# Binding a greasy helix face ringed by positive charge

The target is a DinB-like domain-containing protein from bacteria, and the chosen site sets a mixed chemical problem. A binder has to bury an oily surface while satisfying the charged side chains and exposed loop backbone around it. The binding effects described here are predictions, obtained by modelling each complex and scoring the interface; nothing was measured.

Target sequence: MTCDDALVNFEKRLADQIERMQKATDGLTEEQLRAQPEPGVWGVGQVIEHLNLATGPYLTVMDRAIRGASGDGKGLLKLTFLGRLIAKAAGPDGNAPAPKAMSPEANQTGEDVAEWFRQADRVQRLLEVARGKDLVKTKFKNPFLSVISMNMCDGFTIIVEHNERHIRQIEERLPKVVGV

The oily part of the site comes from the helix residues F81, L82, L85 and I86, together with L145, V147 and I148 on a loop. Another loop adds A96, P97, A98 and P99. Positive charge comes from K78 and R84, beside the nonpolar surface. On general chemistry, one would expect a partner to need nonpolar side chains in the middle, acids near the lysine and arginine, and polar groups where loop backbone is exposed.

The starting binder was a 93-residue helical miniprotein.

Starting design: SFDDPGSDEEVRRRIREALEFIERNVAPAGLGGNAAAVVQKLIRAAGEEFLRLRREGLPENLDEDMRELYRDARDHLLNEEFFRRLAEEIRAQ

Backbone model:
């Protein structure tokens, strides 16, 4: 798969995720957003805040990195060694606990939902800017562990895989917080 | 050409040392909630993946993409400064 083909695939997956998040959050009250299905289990709002805390810092460093990117994106999609492992851990089949920097509180509002959609719009813009760029050689430091160097392929994969994991959790937990 | 980091047992020893280093330098402080556990899980996965890559063939006979991946893996697993800085960042969280 080329980088340009991967960008098309990321765009399609993100559009699906945006539609699913809209459907899941439509009509939720702030009380329902804060509600937990069980003690110690994140509800819809907590999962959304976790996503915002995790994705926002990635977007900041990736926006900065793409400004310096050179323009021959004909290469194949290639993740770094650690980027592959982080994406697997963050994705739907992952089981890593959330570190404190990404841990939500019990205070979610409609603003957390609005922020997620603003971040999704930022990812869409970043995908557009990334077309034709050398994603493999465009590098940034992991925003949570700056000793880890990553590339744009890692970043997009992690964002989309992490979204998928947590949107599935929201969809599974939604009946419990709306009183069904 | 690649430098071989030694036997499978030597790589496993280095992974155990990295895990113990994180445990000694982070876990007593309780910093960052689950941060030490997240990083230790990443270190274990990195060791397992490196050994899997080596077992499935060294990159010398493979294309440049696989060579780069192997080199990247080696440079992380053999880098004591990487683990020292990693522990420092976990403590800061």

In its model, helix 2 lay along F81, L85 and the proline loop, helix 3 covered F81 and K78, and helix 4 packed against L82 and the L145–I148 loop. Binder residues E49, D65 and E68 supplied acids, the first to R84 and the other two to K78.

## The start of helix 2 and the proline loop

The first design combined L31E, in a binder loop, with A35L, near the start of helix 2. Bottom line on L31E with A35L: improved binding, by prediction, and the pair became the incumbent. Residue 31 had no steady contact with the target before or after. A35 had only grazed P99, whereas L35 packed against both P99 and L145. Binder V38 also reached P99, and L77 reached F81. The larger nonpolar side chain probably helped by covering more oily surface, though the pair was never split, so L31E may have contributed.

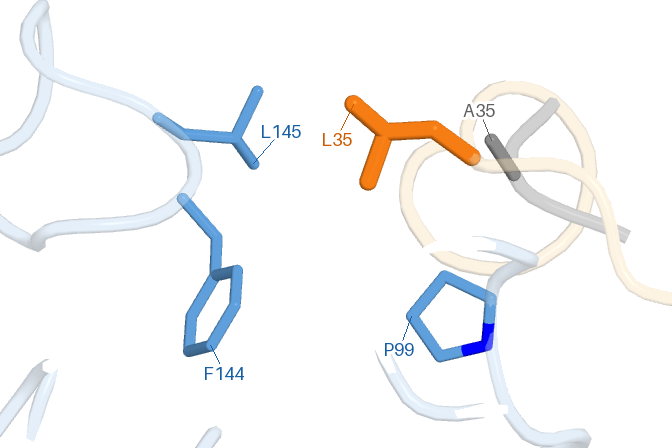
Close-up of A35L, with the old side chain in gray, the new one in orange and target residues P99, F144 and L145 in blue. The close-ups each come from a single predicted structure, whose polar contacts are dashed; a bond that most other predictions lack is treated as absent in the text.

## Position 69, against F81

The next design paired L53F on helix 2 with L69Y on helix 3. The L53F, L69Y variant was predicted to show weaker binding than the incumbent, which was kept. L53 had packed on F81, and F53 lost that steady contact. L69 had packed on F81 and R84; Y69 touched T80 and F81 and hydrogen-bonded to R84. Elsewhere, the salt bridge from E68 to K78 disappeared. The new hydrogen bond evidently did not make up for the other changes, but the result can't be assigned to either edit.

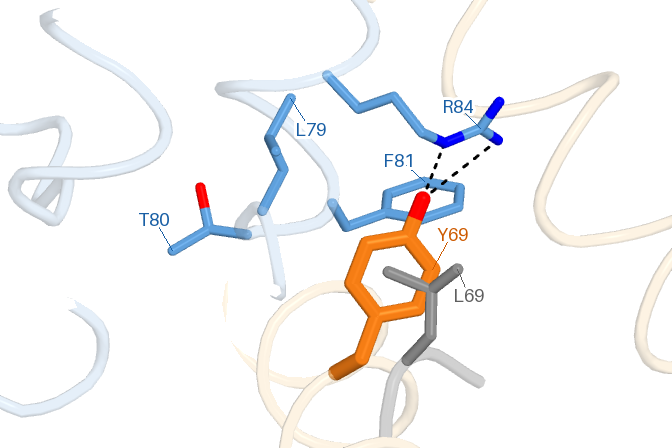
Close-up of L69Y with target residues L79, T80, F81 and R84.

L69M then changed the position alone. L69M yielded a binder predicted to grip the target less firmly than the incumbent, which stayed in place. M69 still packed on F81 and gained T80, but lost the contact with R84. Methionine is about as oily as leucine but longer and unbranched, so shape, rather than greasiness, may be what mattered here.

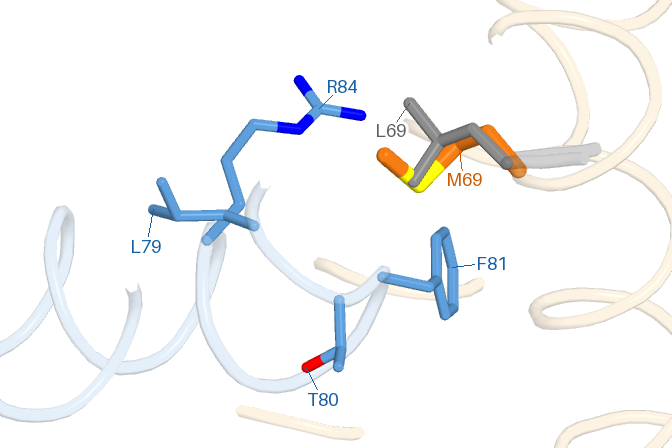
Close-up of L69M with target residues L79, T80, F81 and R84.

L69F placed an aromatic ring at the same position. With L69F in place, predicted binding to the target was far weaker than for the incumbent, so the edit was dropped. Locally this looks odd, because F69 kept F81 and R84 and added T80. The losses were farther away: binder V39 came off L145, and F82 came off L82. The bulkier ring may have disturbed the neighboring packing, an inference the local contacts alone would not suggest.

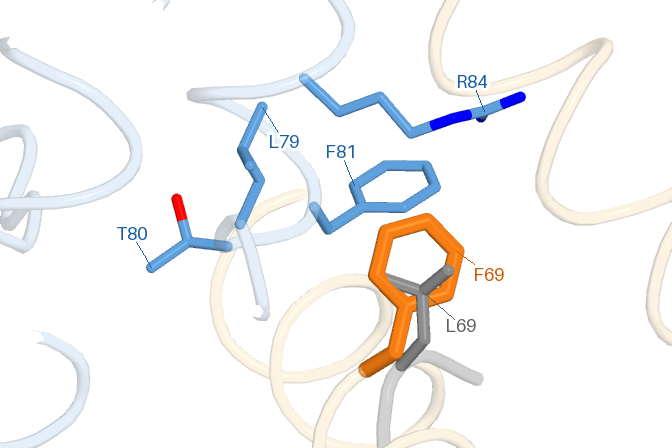
Close-up of L69F with target residues L79, T80, F81 and R84.

## Helix 2 and the charged rim

A45R replaced a small helix 2 residue with a long, positively charged one. It was through A45R alone that the binder was modified, and its predicted affinity for the target held roughly steady; the incumbent was retained. A45 had made only marginal contact with L85. R45 instead hydrogen-bonded to N95, while the neighboring K41 lost its packing on A96. One plausible reading is that the gain and the loss roughly cancelled.

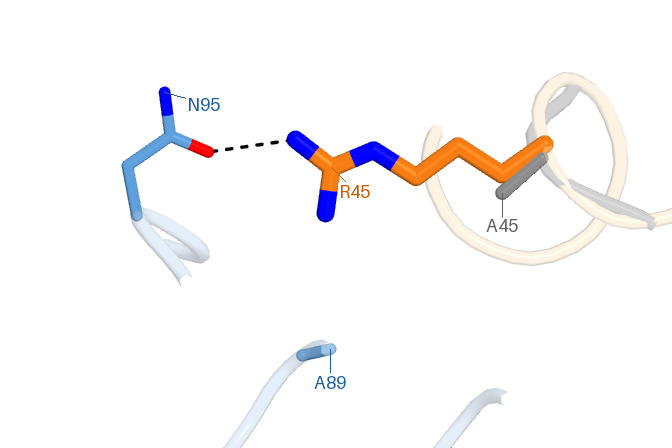
Close-up of A45R with target residues A89 and N95.

The following design joined L35Q on helix 2 with L86I on helix 4. Bottom line on L35Q with L86I: poorer predicted binding, and the incumbent remained. Q35 still packed on P99 but gave up L145, whereas I86 kept both of leucine's partners, L145 and V147. Contacts from V39 to L145, L42 to L85 and A46 to F81 also went. A polar side chain is a poor match for this oily spot, which may explain part of the loss, but the two edits were not separated.

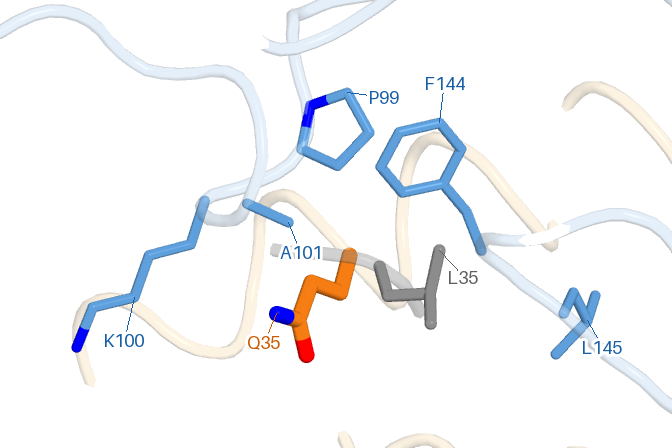
Close-up of L35Q with target residues P99, K100, A101, F144 and L145.

Two acids were edited together next: E49D on helix 2 and E68R on helix 3. The E49D, E68R variant was predicted to show far weaker binding than the incumbent, which was left unchanged. D49 kept its salt bridge to R84 and its contact with F81, but no longer reached L85. R68 lost the salt bridge that E68 had made with K78. D65 also let go of K78, although D63 formed a replacement bridge. Putting an arginine near a lysine probably introduced repulsion, but the shortened acid at 49 could share the blame.

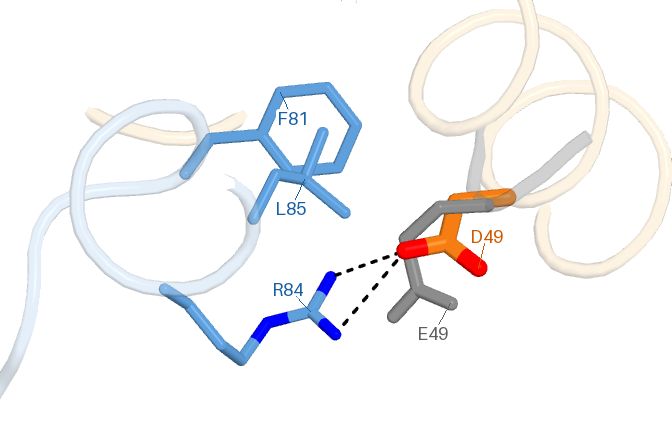
Close-up of E49D with target residues F81, R84 and L85.

## Around F81 and the two loops beside it

A73G removed the small side chain of a helix 3 residue that packed on F81. A73G yielded a binder predicted to grip the target more firmly than the incumbent, so it was carried forward, together with E31 and L35. G73 itself made only fleeting contact with F81, but F50 on helix 2 now packed on that phenylalanine. The likeliest reason is that losing the methyl group left room for F81 to be better packed by its neighbors.

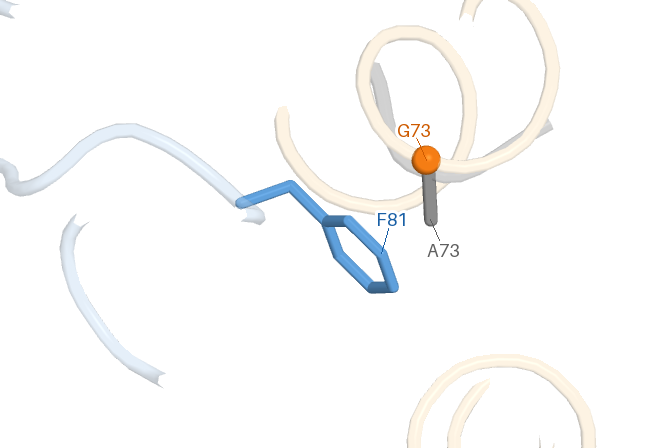
Close-up of A73G with target residue F81.

Against this new incumbent, F21L on helix 1 was combined with A37V on helix 2. With F21L and A37V in place, predicted binding to the target was weaker than for the incumbent, which was kept. Residue 21 had no steady contact in either form. V37 gained packing on P97, where A37 had none. Meanwhile, K41 lost its hydrogen bond to the backbone of N95, E49 lost L85, and F50 lost F81. The extra bulk at 37 may have shifted helix 2, though F21L could also have played a part.

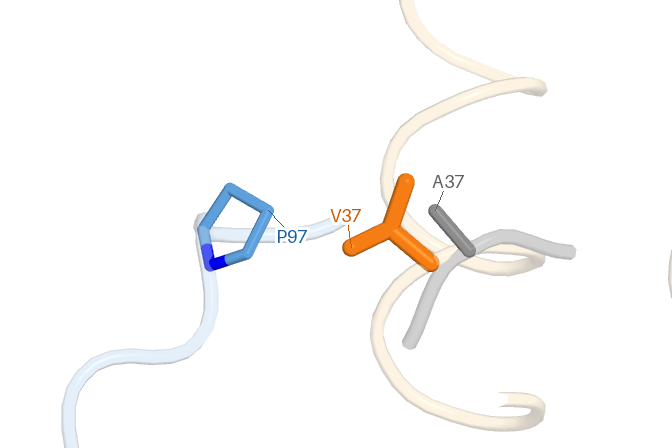
Close-up of A37V with target residue P97.

D65K reversed the charge of a helix 3 residue facing K78. It was through D65K that the binder was modified, and its predicted affinity for the target fell; the incumbent stood. D65 had packed on K78 and formed a salt bridge with it. K65 still packed there and hydrogen-bonded to the backbone of L77, but the salt bridge was gone. Two lysines side by side repel each other, which probably outweighed the new hydrogen bond.

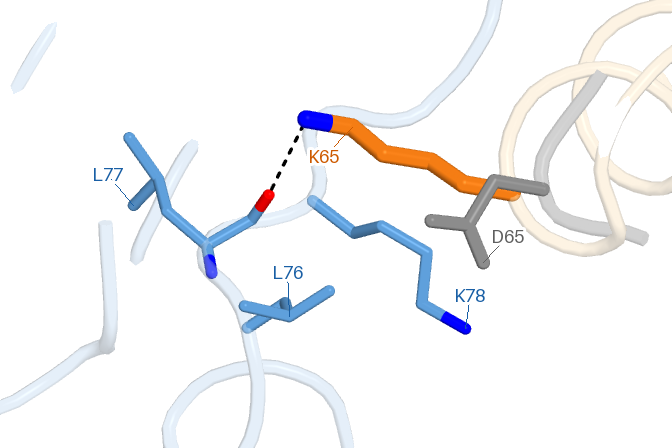
Close-up of D65K with target residues L76, L77 and K78.

## Helices 3 and 4, from F81 to I148

I15V on helix 1 was tried with D72Q on helix 3. Bottom line on I15V with D72Q: much poorer predicted binding, leaving the incumbent in place. Residue 15 had no steady contact before or after. D72 had packed on F81 and hydrogen-bonded to its backbone; Q72 lost both and only brushed K139. F50 also left F81, and the salt bridges from D65 and E68 to K78 were lost. Losing the acid's hydrogen bond is a reasonable suspect, but this pair alone could not prove it.

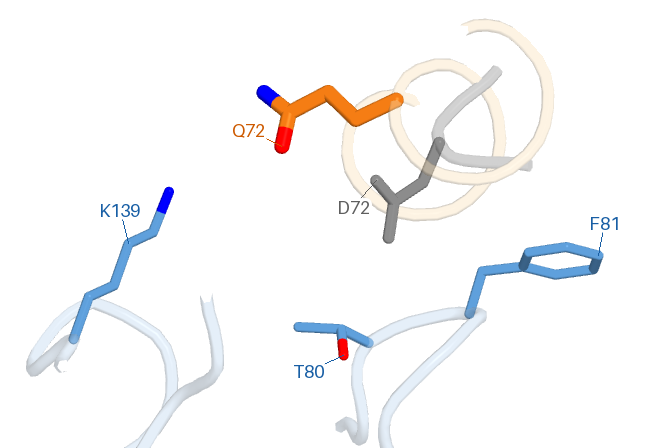
Close-up of D72Q with target residues T80, F81 and K139.

F82Y added a single hydroxyl to a helix 4 phenylalanine. The F82Y variant was predicted to show far weaker binding than the incumbent, which was not replaced. F82 had packed on L82, V147 and I148; Y82 kept the first two but lost I148. The surroundings are nonpolar, so the hydroxyl was probably buried without a partner.

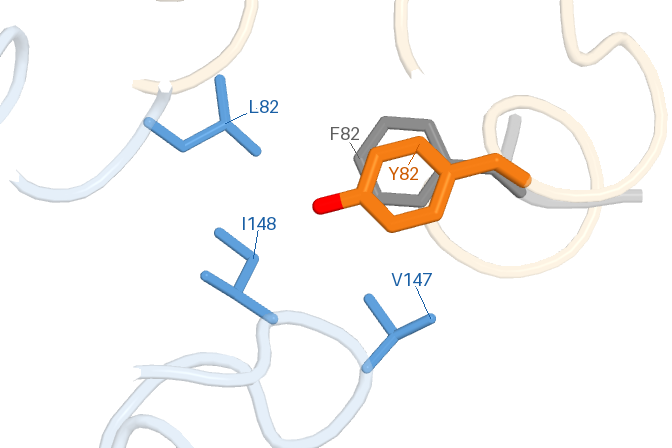
Close-up of F82Y with target residues L82, V147 and I148.

H76F and L78N, both on helix 3, came together. The pair yielded a binder predicted to grip the target less firmly than the incumbent, which was retained. F76 packed on L82 just as H76 had, and residue 78 had no steady contact in either form. The losses were elsewhere: D72 and K41 gave up their hydrogen bonds to the backbones of F81 and N95, and F50 came off F81. The direct contacts of the edited residues do not explain the result.

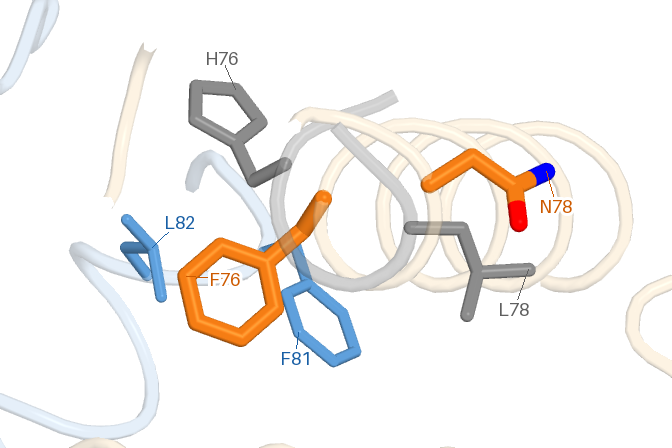
Close-up of H76F and L78N with target residues F81 and L82.

D72Q was next made alone. With D72Q in place, predicted binding to the target was far weaker than for the incumbent, which stayed. Q72 had no steady contact, so both the packing on F81 and the hydrogen bond to its backbone were gone. K41 lost N95, F50 lost F81, and E68 lost K78. Glutamine is polar but longer and uncharged, and it apparently could not stand in for aspartate.

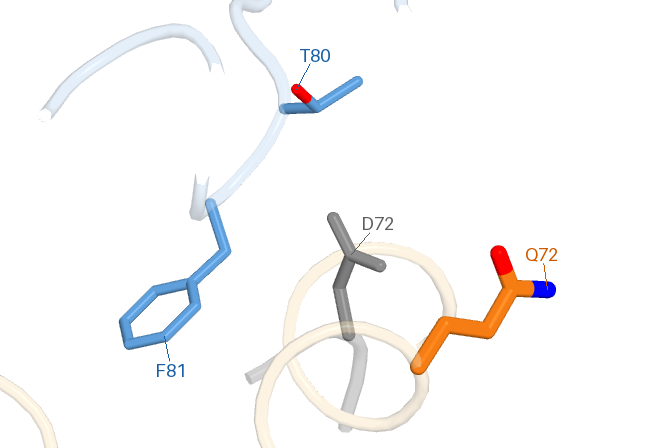
Close-up of D72Q with target residues T80 and F81.

Another design combined D72Q with I90V on helix 4. It was through D72Q and I90V that the binder was modified, and its predicted affinity for the target fell sharply; the incumbent was unchanged. V90 grazed L145 much as I90 had. Q72 again lost F81 and only brushed K139, while L69 traded F81 for T80. Since D72Q alone had given a similarly large drop, it probably accounts for much of this one.

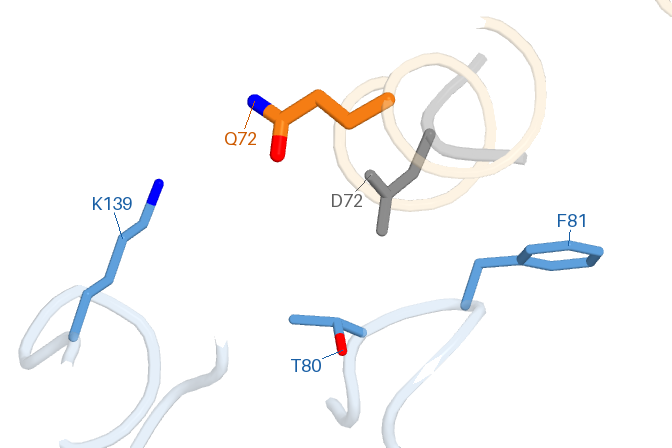
Close-up of D72Q, from the design that also carried I90V, with target residues T80, F81 and K139.

The best design overall was therefore the starting binder with L31E, A35L and A73G. Its predicted binding was far stronger than the start's, and its interface was modelled with confidence.

Best design: SFDDPGSDEEVRRRIREALEFIERNVAPAGEGGNLAAVVQKLIRAAGEEFLRLRREGLPENLDEDMRELYRDGRDHLLNEEFFRRLAEEIRAQ

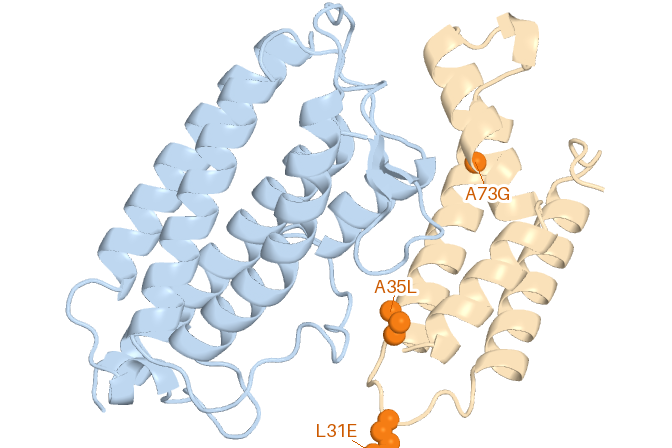
The whole final complex, with the target in pale blue, the binder in pale orange and the side chains that differ from the start as orange spheres.

## What this target wants from a binder

The predictions favor close nonpolar packing around F81. At binder position 69, leucine was preferred to methionine and phenylalanine, each tested alone, and tyrosine did no better in a pair. Position 73 favored glycine over alanine, so extra bulk near F81 is not automatically useful. Position 82 wants phenylalanine, without tyrosine's hydroxyl, against L82, V147 and I148. Leucine at 35 suits P99 and L145, though its evidence comes only from paired edits.

The polar positions call for specific groups. Aspartate at 72, bound to the backbone of F81, was the most consistently supported: glutamine was far worse alone and in both pairs. Aspartate at 65 suits K78, where lysine was worse. Glutamate at 68 and at 49 probably serves K78 and R84 in the same way, but those two were only tested together.

What to avoid is positive charge facing K78, polar groups in the oily center, and added bulk that costs contacts elsewhere. A new contact is no guarantee either: arginine at 45 gained a hydrogen bond with no clear predicted benefit.